Our starting design is a nanobody against a DUF2249 domain-containing protein from unclassified Gammaproteobacteria.

Target: MRAKEITLDACDLEPPEPYELATAALKNLQPGEYVRLLIPRQPRILYPWLAEHSFMATTRRINDELFEIFIWAGHDTDTGSEINHMLK

Starting design: EVQLQESGGGLVQAGGSLRLSCAASGRTSSIFAMGWFRQAPGKEREFVAEILWFDGFKYYADSVKGRFTISRDNAKNTVYLQMNSLKPEDTAVYYCAASRDFYGDVDYWGQGTQVTVSS

Backbone model:
Amino acid sequence: MRAKEITLDACDLEPPEPYELATAALKNLQPGEYVRLLIPRQPRILYPWLAEHSFMATTRRINDELFEIFIWAGHDTDTGSEINHMLK
Amino acid sequence: EVQLQESGGGLVQAGGSLRLSCAASGRTSSIFAMGWFRQAPGKEREFVAEILWFDGFKYYADSVKGRFTISRDNAKNTVYLQMNSLKPEDTAVYYCAASRDFYGDVDYWGQGTQVTVSS
């Protein structure tokens, strides 16, 4: 994997921190980087924000109380391909 | 506890406009987002529009984009839905909704206000 992971653990954060943390990291995202967001439930409100700002996401459910959301810039197709291969 | 009270529903001809209001009271400091859902007879309740409280980010269902506008008045803990170019398909009970976090479960519902659009 050549892409650089930015890990954000929001599992114990209170609103609005998970949203603020994720959106701030994504606004500063560089080519070849992706965010791995750890959360206890899927963030319904984040997904429309991602679409509006041209981010792609793939969600992996680890268990009933832990999800991984992999987020990358939609135009960064190399990073997206690496993530999709990693997740199969 | 948060209470939500909708107002502004009614009967309007196709092509007309209505403005819905939803006032929040109680523990309003816990509100992360407020918005609107609707339910037509025999259909599931569906998302319409939502606005985030702290940064004002707004988003809409595709079926209402360009016709509906959500806005807020933080001093009154109130959101508004300006509905323009109304169609018979917009006929539904409109529910105000509030969420406490970005995970998006609706934590509080209003009782609903009827919107009826006649052809």
């Amino acid at each position: 994997m050549r892409a650089k992971e930015i890990t954000l653990d929001a599992c114990d954060l209170e609103p609005p921190e998970p949203y603020e943390l994720a959106t701030a990291a994504l606004k500063n995202l560089q080519p070849g980087e992706y965010v791995r967001l750890l959360i206890p439930r899927q963030p319904r409100i984040l997904y429309p924000w991602l679409a509006e700002h041209s981010f792609m996401a793939t969600t992996r459910r680890i268990n009933d109380e832990l999800f991984e959301i992999f987020i990358w810039a939609g135009h960064d197709t190399d990073t997206g391909s690496e993530i999709n291969h990693m997740l199969k | 506890e948060v209470q939500l009270q909708e107002s502004g529903g009614g009967l309007v001809q196709a092509g007309g406009s209505l403005r819905l209001s939803c006032a929040a009271s109680g523990r309003t400091s816990s509100i992360f987002a407020m918005g609107w859902f609707r339910q037509a007879p025999g259909k599931e309740r569906e998302f319409v529009a939502e606005i985030l409280w702290f940064d004002g980010f707004k988003y809409y269902a595709d079926s209402v984009k360009g016709r509906f506008t959500i806005s807020r008045d933080n001093a009154k803990n109130t959101v508004y839905l300006q509905m323009n170019s109304l169609k018979p398909e917009d006929t539904a009970v409109y529910y105000c909704a509030a969420s406490r976090d970005f995970y998006g479960d609706v934590d509080y519902w209003g009782q609903g206000t009827q919107v009826t659009v006649s052809s």

All structures and binding outcomes here are computed, not measured. Numbering is sequential along each chain, not by an antibody scheme.

The binder's CDR1 and CDR2 gather around target Tyr19 and Ile45, while CDR3 runs along the target from Ile39 to Ile45. Changes are always to the binder, and the parent is the best design so far.

## Candidate 1

Tyr59 hydrogen-bonds to target Arg44 and touches Pro48; Phe102 contacts target Pro18, Tyr19, Pro43 and Ile45. Are glycine in place of Tyr59 and proline in place of Phe102 a predicted improvement?

Result: No, a large step backward, with no reliable pose. Proline lacks an amide hydrogen, so it may disrupt position 102's backbone bonds to target Arg44 and Ile45.

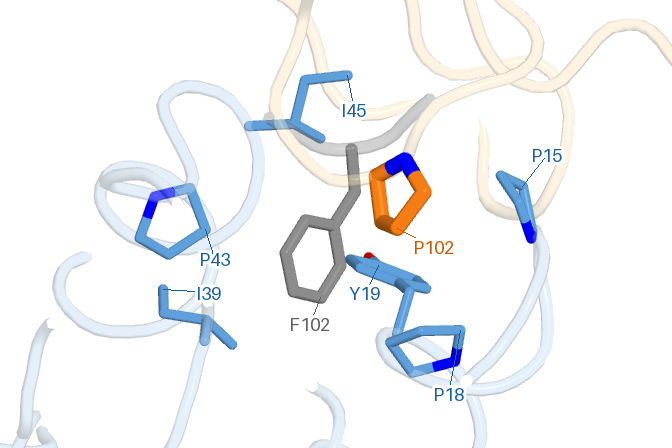
Proline in place of Phe102 near target Tyr19 and Ile45, with the old side chain gray, the new orange and the target blue. Only one of the repeated predictions is pictured each time, with dashes for its possible hydrogen bonds; the text follows the consensus of the predictions, so the two can differ.

## Candidate 2

Phe32 nestles against target Pro16, Tyr19 and Ile45. Do tyrosine in place of Phe32 and serine in place of Tyr59, neighbor of target Arg44 and Pro48, strengthen predicted binding?

Result: No, it weakens sharply, and placement is uncertain. A buried hydroxyl or the lost ring at 59 could be responsible.

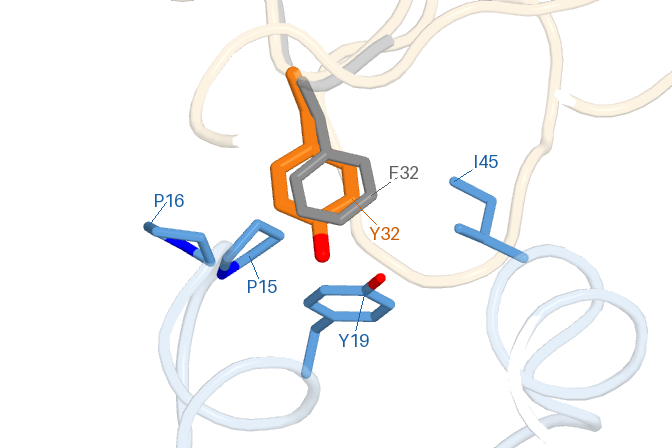
Tyrosine in place of Phe32, beside target Pro16, Tyr19 and Ile45.

## Candidate 3

Glu50 forms a salt bridge with target Arg44; Leu52 touches target Tyr19 and Ile45. How would you categorize aspartate in place of Glu50 with tryptophan in place of Leu52?

Result: Affinity-reducing, as modelled. No trustworthy pose emerges; tryptophan may be too bulky here.

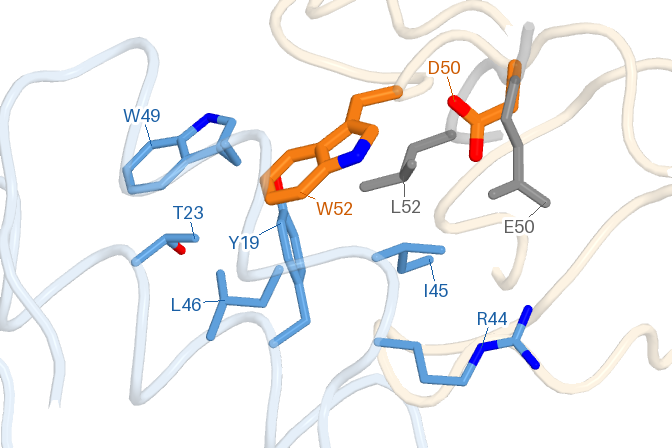
Aspartate in place of Glu50 and tryptophan in place of Leu52, near target Tyr19, Arg44 and Ile45.

## Candidate 4

Phe32 and Asp55 both meet target Tyr19, the latter through a hydrogen bond. What would you expect from methionine in place of Phe32 and threonine in place of Asp55?

Result: Expect much weaker binding. The pose is unsettled, perhaps because Tyr19 loses two partners together.

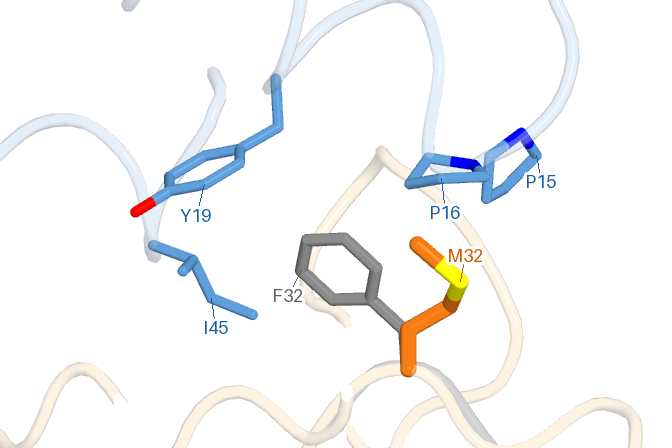
Methionine in place of Phe32, overlaid on the earlier pose near target Pro16, Tyr19 and Ile45.

## Candidate 5

Ser99 hydrogen-bonds to target Arg44, and Phe102 lies among target Pro18, Tyr19, Pro43 and Ile45. Does valine in place of both Ser99 and Phe102 affect predicted binding?

Result: Yes, it strengthens it greatly, and this becomes the parent. Val99 only grazes target Ile45. Val102 keeps the backbone bonds and trades target Pro18 for Leu46. A compact side chain may fit this hydrophobic patch better, though either change could contribute.

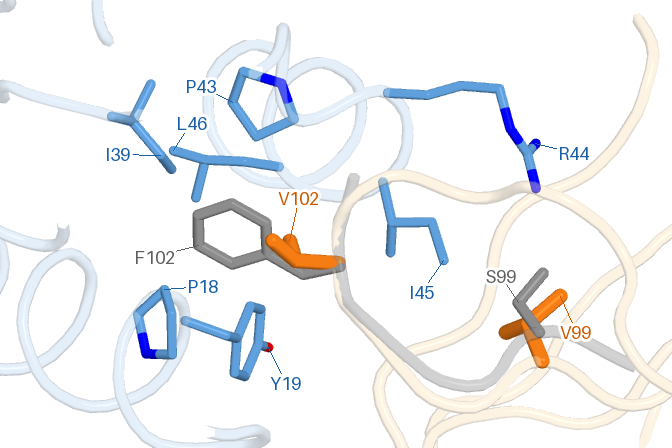
Valine in place of Ser99 and Phe102, near target Tyr19, Ile45 and Leu46.

## Candidate 6

Leu52 touches target Tyr19 and Ile45, while Asp55 hydrogen-bonds to Tyr19. Is isoleucine in place of both Leu52 and Asp55 a predicted improvement?

Result: No, a major step backward, without a dependable pose. Isoleucine cannot supply aspartate's hydrogen bond, which may matter.

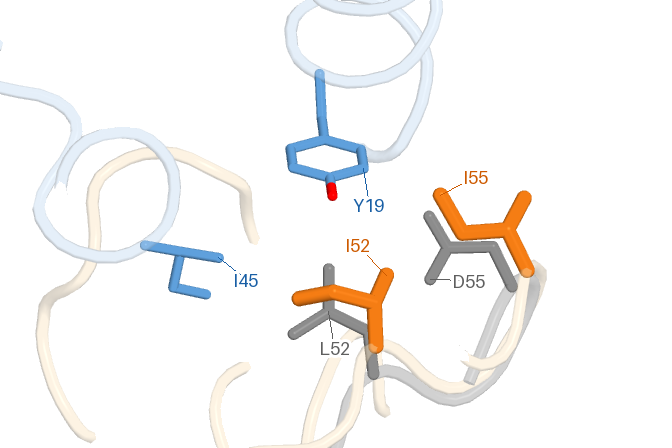
Isoleucine in place of Leu52 and Asp55, beside target Tyr19 and Ile45.

## Candidate 7

Asp105 forms a salt bridge with target Arg41. Do glutamate in place of Asp105 and valine in place of Leu52, beside target Tyr19 and Ile45, strengthen predicted binding?

Result: Yes, and this is the new parent. Glu105 merely brushes Arg41. Val52 touches only Tyr19, while binder Tyr59 now reaches Ile45, possibly using the freed space.

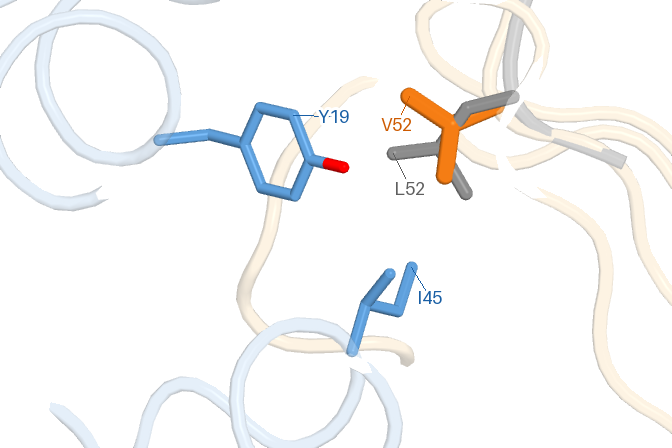
Valine in place of Leu52, beside target Tyr19 and Ile45.

## Candidate 8

Val52 touches target Tyr19; Val102 contacts target Tyr19, Pro43, Ile45 and Leu46. How would you categorize leucine in place of Val52 with phenylalanine in place of Val102?

Result: Strongly affinity-reducing, by prediction. Leu52 regains Ile45 and Phe102 regains Pro18, but binder Phe102 and Tyr59 no longer pack against Ile45. The added bulk may crowd the site.

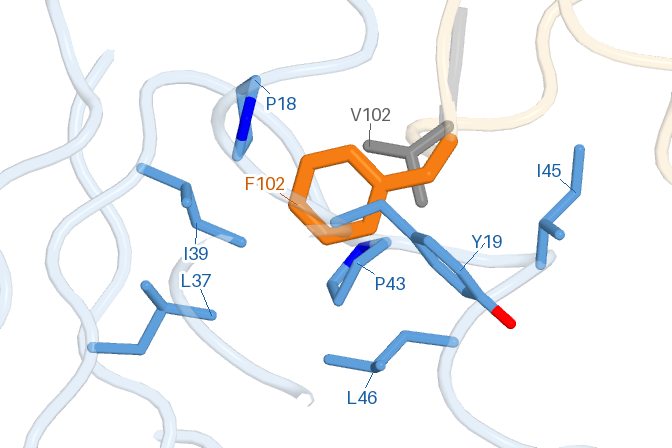
Phenylalanine in place of Val102, among target Pro18, Tyr19, Ile45 and Leu46.

## Candidate 9

Phe32 contacts target Pro16, Tyr19 and Ile45; Tyr59 rests on target Ile45 and Pro48. What would you expect from leucine in place of Phe32 and phenylalanine in place of Tyr59?

Result: Expect far weaker binding. Phe59 keeps both contacts, but Leu32 misses Pro16 and binder Val102 stops packing on Ile45. Leucine probably fills the ring's space poorly.

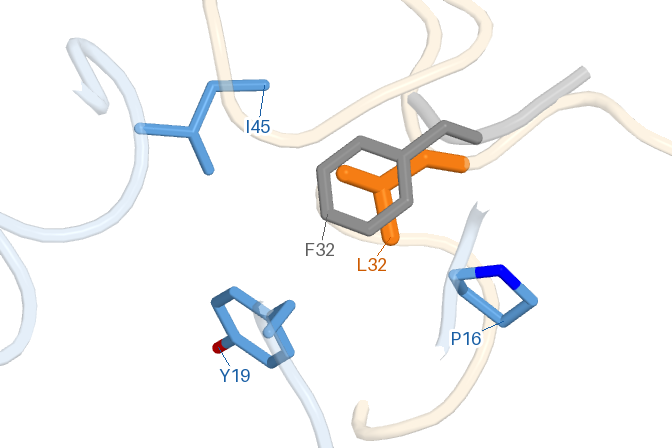
Leucine in place of Phe32, near target Pro16, Tyr19 and Ile45.

## Candidate 10

Glu105 grazes target Arg41. Does glutamine in place of Glu105, with leucine in place of Phe32 between target Pro16, Tyr19 and Ile45, affect predicted binding?

Result: Yes, it weakens it greatly. Gln105 makes no lasting contact, and Leu32 keeps only Tyr19. Binder Phe54 loses Pro16, and Tyr59 and Val102 lose packing on Ile45, suggesting that Phe32 supports its neighbors.

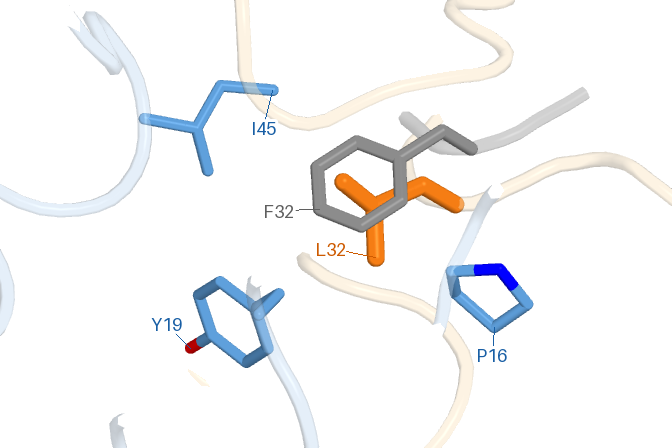
Leucine in place of Phe32, beside target Pro16, Tyr19 and Ile45.

## Candidate 11

Neither Trp53 in CDR2 nor Asp107 in CDR3 steadily touches the target. Are leucine in place of Trp53 and alanine in place of Asp107 a predicted improvement?

Result: Yes, and both carry forward in the new parent. Neither new residue makes steady contact, so the contacts do not explain the gain.

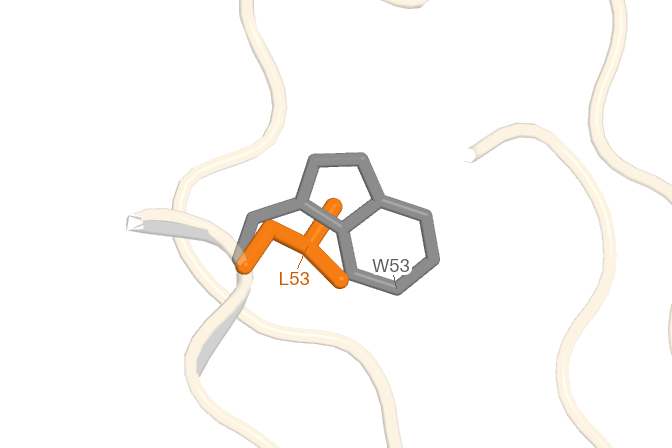
Leucine in place of Trp53, with no target residue close enough to draw.

## Candidate 12

Glu50 and Val99 now just brush target Ile45. Do tryptophan in place of Glu50 and phenylalanine in place of Val99 strengthen predicted binding?

Result: No, it roughly matches the parent, which stays. Both rings pack against Ile45, Trp50 reaches target Pro48, and binder Glu105 bridges to Arg41. However, binder Tyr59 loses Ile45 and Phe57 loses target His53, so gains and losses may cancel.

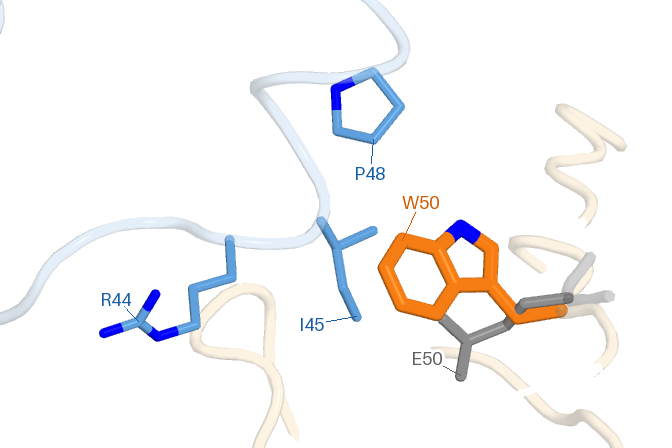
Tryptophan in place of Glu50, near target Arg44, Ile45 and Pro48.

## Candidate 13

Phe54 covers target Pro16, Tyr19 and Glu20; Val102 sits against target Ile45 and its neighbors. How would you categorize asparagine in place of Phe54 with phenylalanine in place of Val102?

Result: Predicted to be affinity-reducing. Asn54 keeps only a hydrogen bond to Glu20, probably poor compensation for the ring. Phe102 adds target Pro18 and Ile39 but loses packing on Ile45.

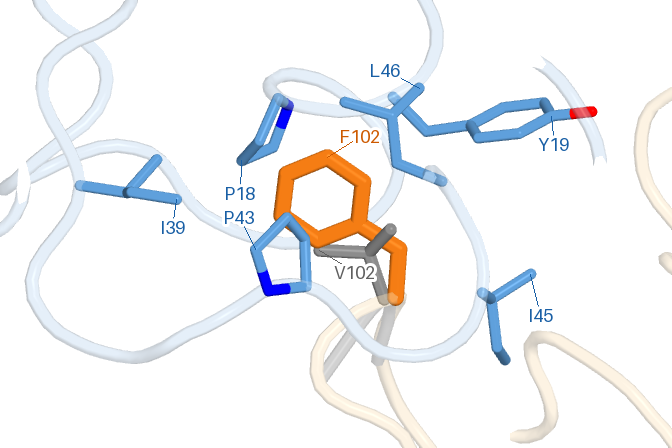
Phenylalanine in place of Val102, among target Pro18, Ile39 and Ile45.

## Candidate 14

Gly104 lightly touches target Ile45. What would you expect from lysine in place of Gly104, plus leucine in place of Phe32 beside target Pro16, Tyr19 and Ile45?

Result: Expect much weaker binding, with no credible pose. The target's nearby arginines might repel lysine, but leucine at 32 may suffice to explain the loss.

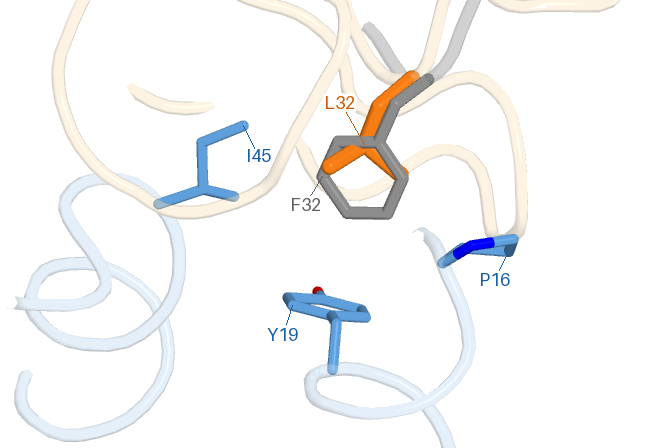
Leucine in place of Phe32, next to target Pro16, Tyr19 and Ile45.

## Candidate 15

Val52 and Val102 both touch target Tyr19. Do isoleucine in place of Val52 and phenylalanine in place of Val102 affect predicted binding?

Result: Yes, they weaken it. Ile52 reaches target Ile45, while binder Tyr59 and Phe102 lose their packing there. Again, crowding seems plausible.

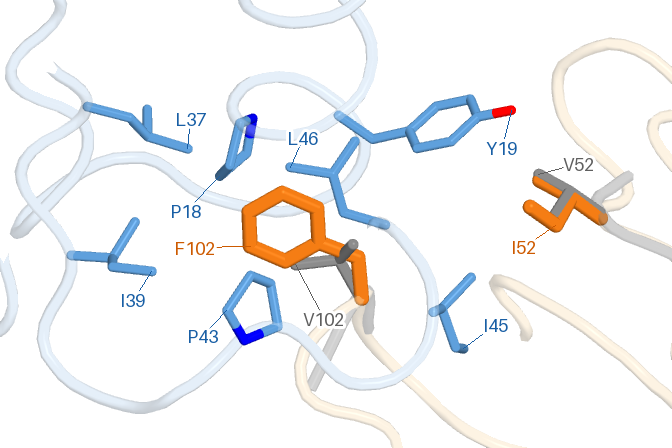
Isoleucine in place of Val52 and phenylalanine in place of Val102, near target Tyr19 and Ile45.

## Candidate 16

Tyr103 lies along target Ile39, Pro40, Arg41 and Pro43. Is aspartate in place of Tyr103, with leucine in place of Phe32 beside target Tyr19, a predicted improvement?

Result: No, a large step backward. Asp103 forms a salt bridge with Arg41 but loses the other three contacts, and Leu32 loses Tyr19. One charge pair apparently cannot offset so much lost packing.

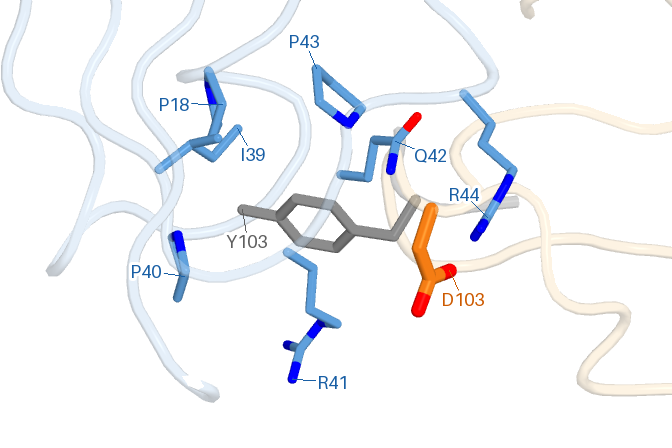
Aspartate in place of Tyr103, near target Ile39, Pro40, Arg41 and Pro43.

## What the target wants

Candidate 11 is the best overall, predicted to bind far better than the start, with a confidently modelled interface. It carries Val52, Leu53, Val99, Val102, Glu105 and Ala107.

Final design: EVQLQESGGGLVQAGGSLRLSCAASGRTSSIFAMGWFRQAPGKEREFVAEIVLFDGFKYYADSVKGRFTISRDNAKNTVYLQMNSLKPEDTAVYYCAAVRDVYGEVAYWGQGTQVTVSS

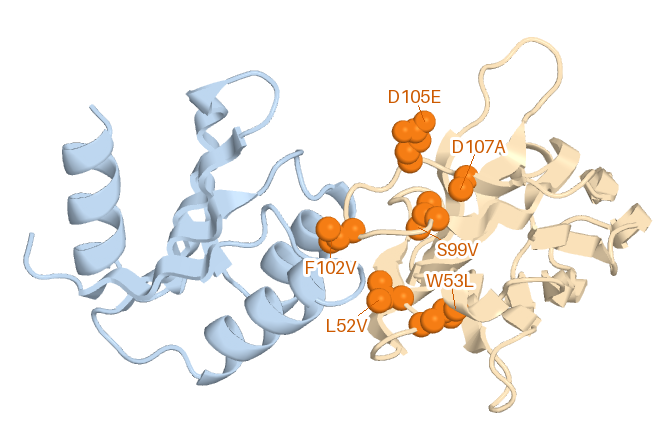
The final complex, target pale blue and binder pale orange, with changed side chains as orange spheres.

Changes came in pairs, so individual credit remains inferred. The predictions favor close hydrophobic packing around target Tyr19 and Ile45: phenylalanine at binder positions 32 and 54, and compact valines at 52 and 102, the latter keeping its backbone bonds to target Arg44 and Ile45. Aromatic Phe57 and Tyr59 cover the helix around target Pro48, and Tyr103 covers the stretch near Pro40. Binder Asp55 and Asp101 supply polar anchors to target Tyr19 and Arg41, respectively.

The predictions argue against replacing Phe32 or Asp55, enlarging 52 or 102, putting proline at 102, and trading interface rings for small polar side chains.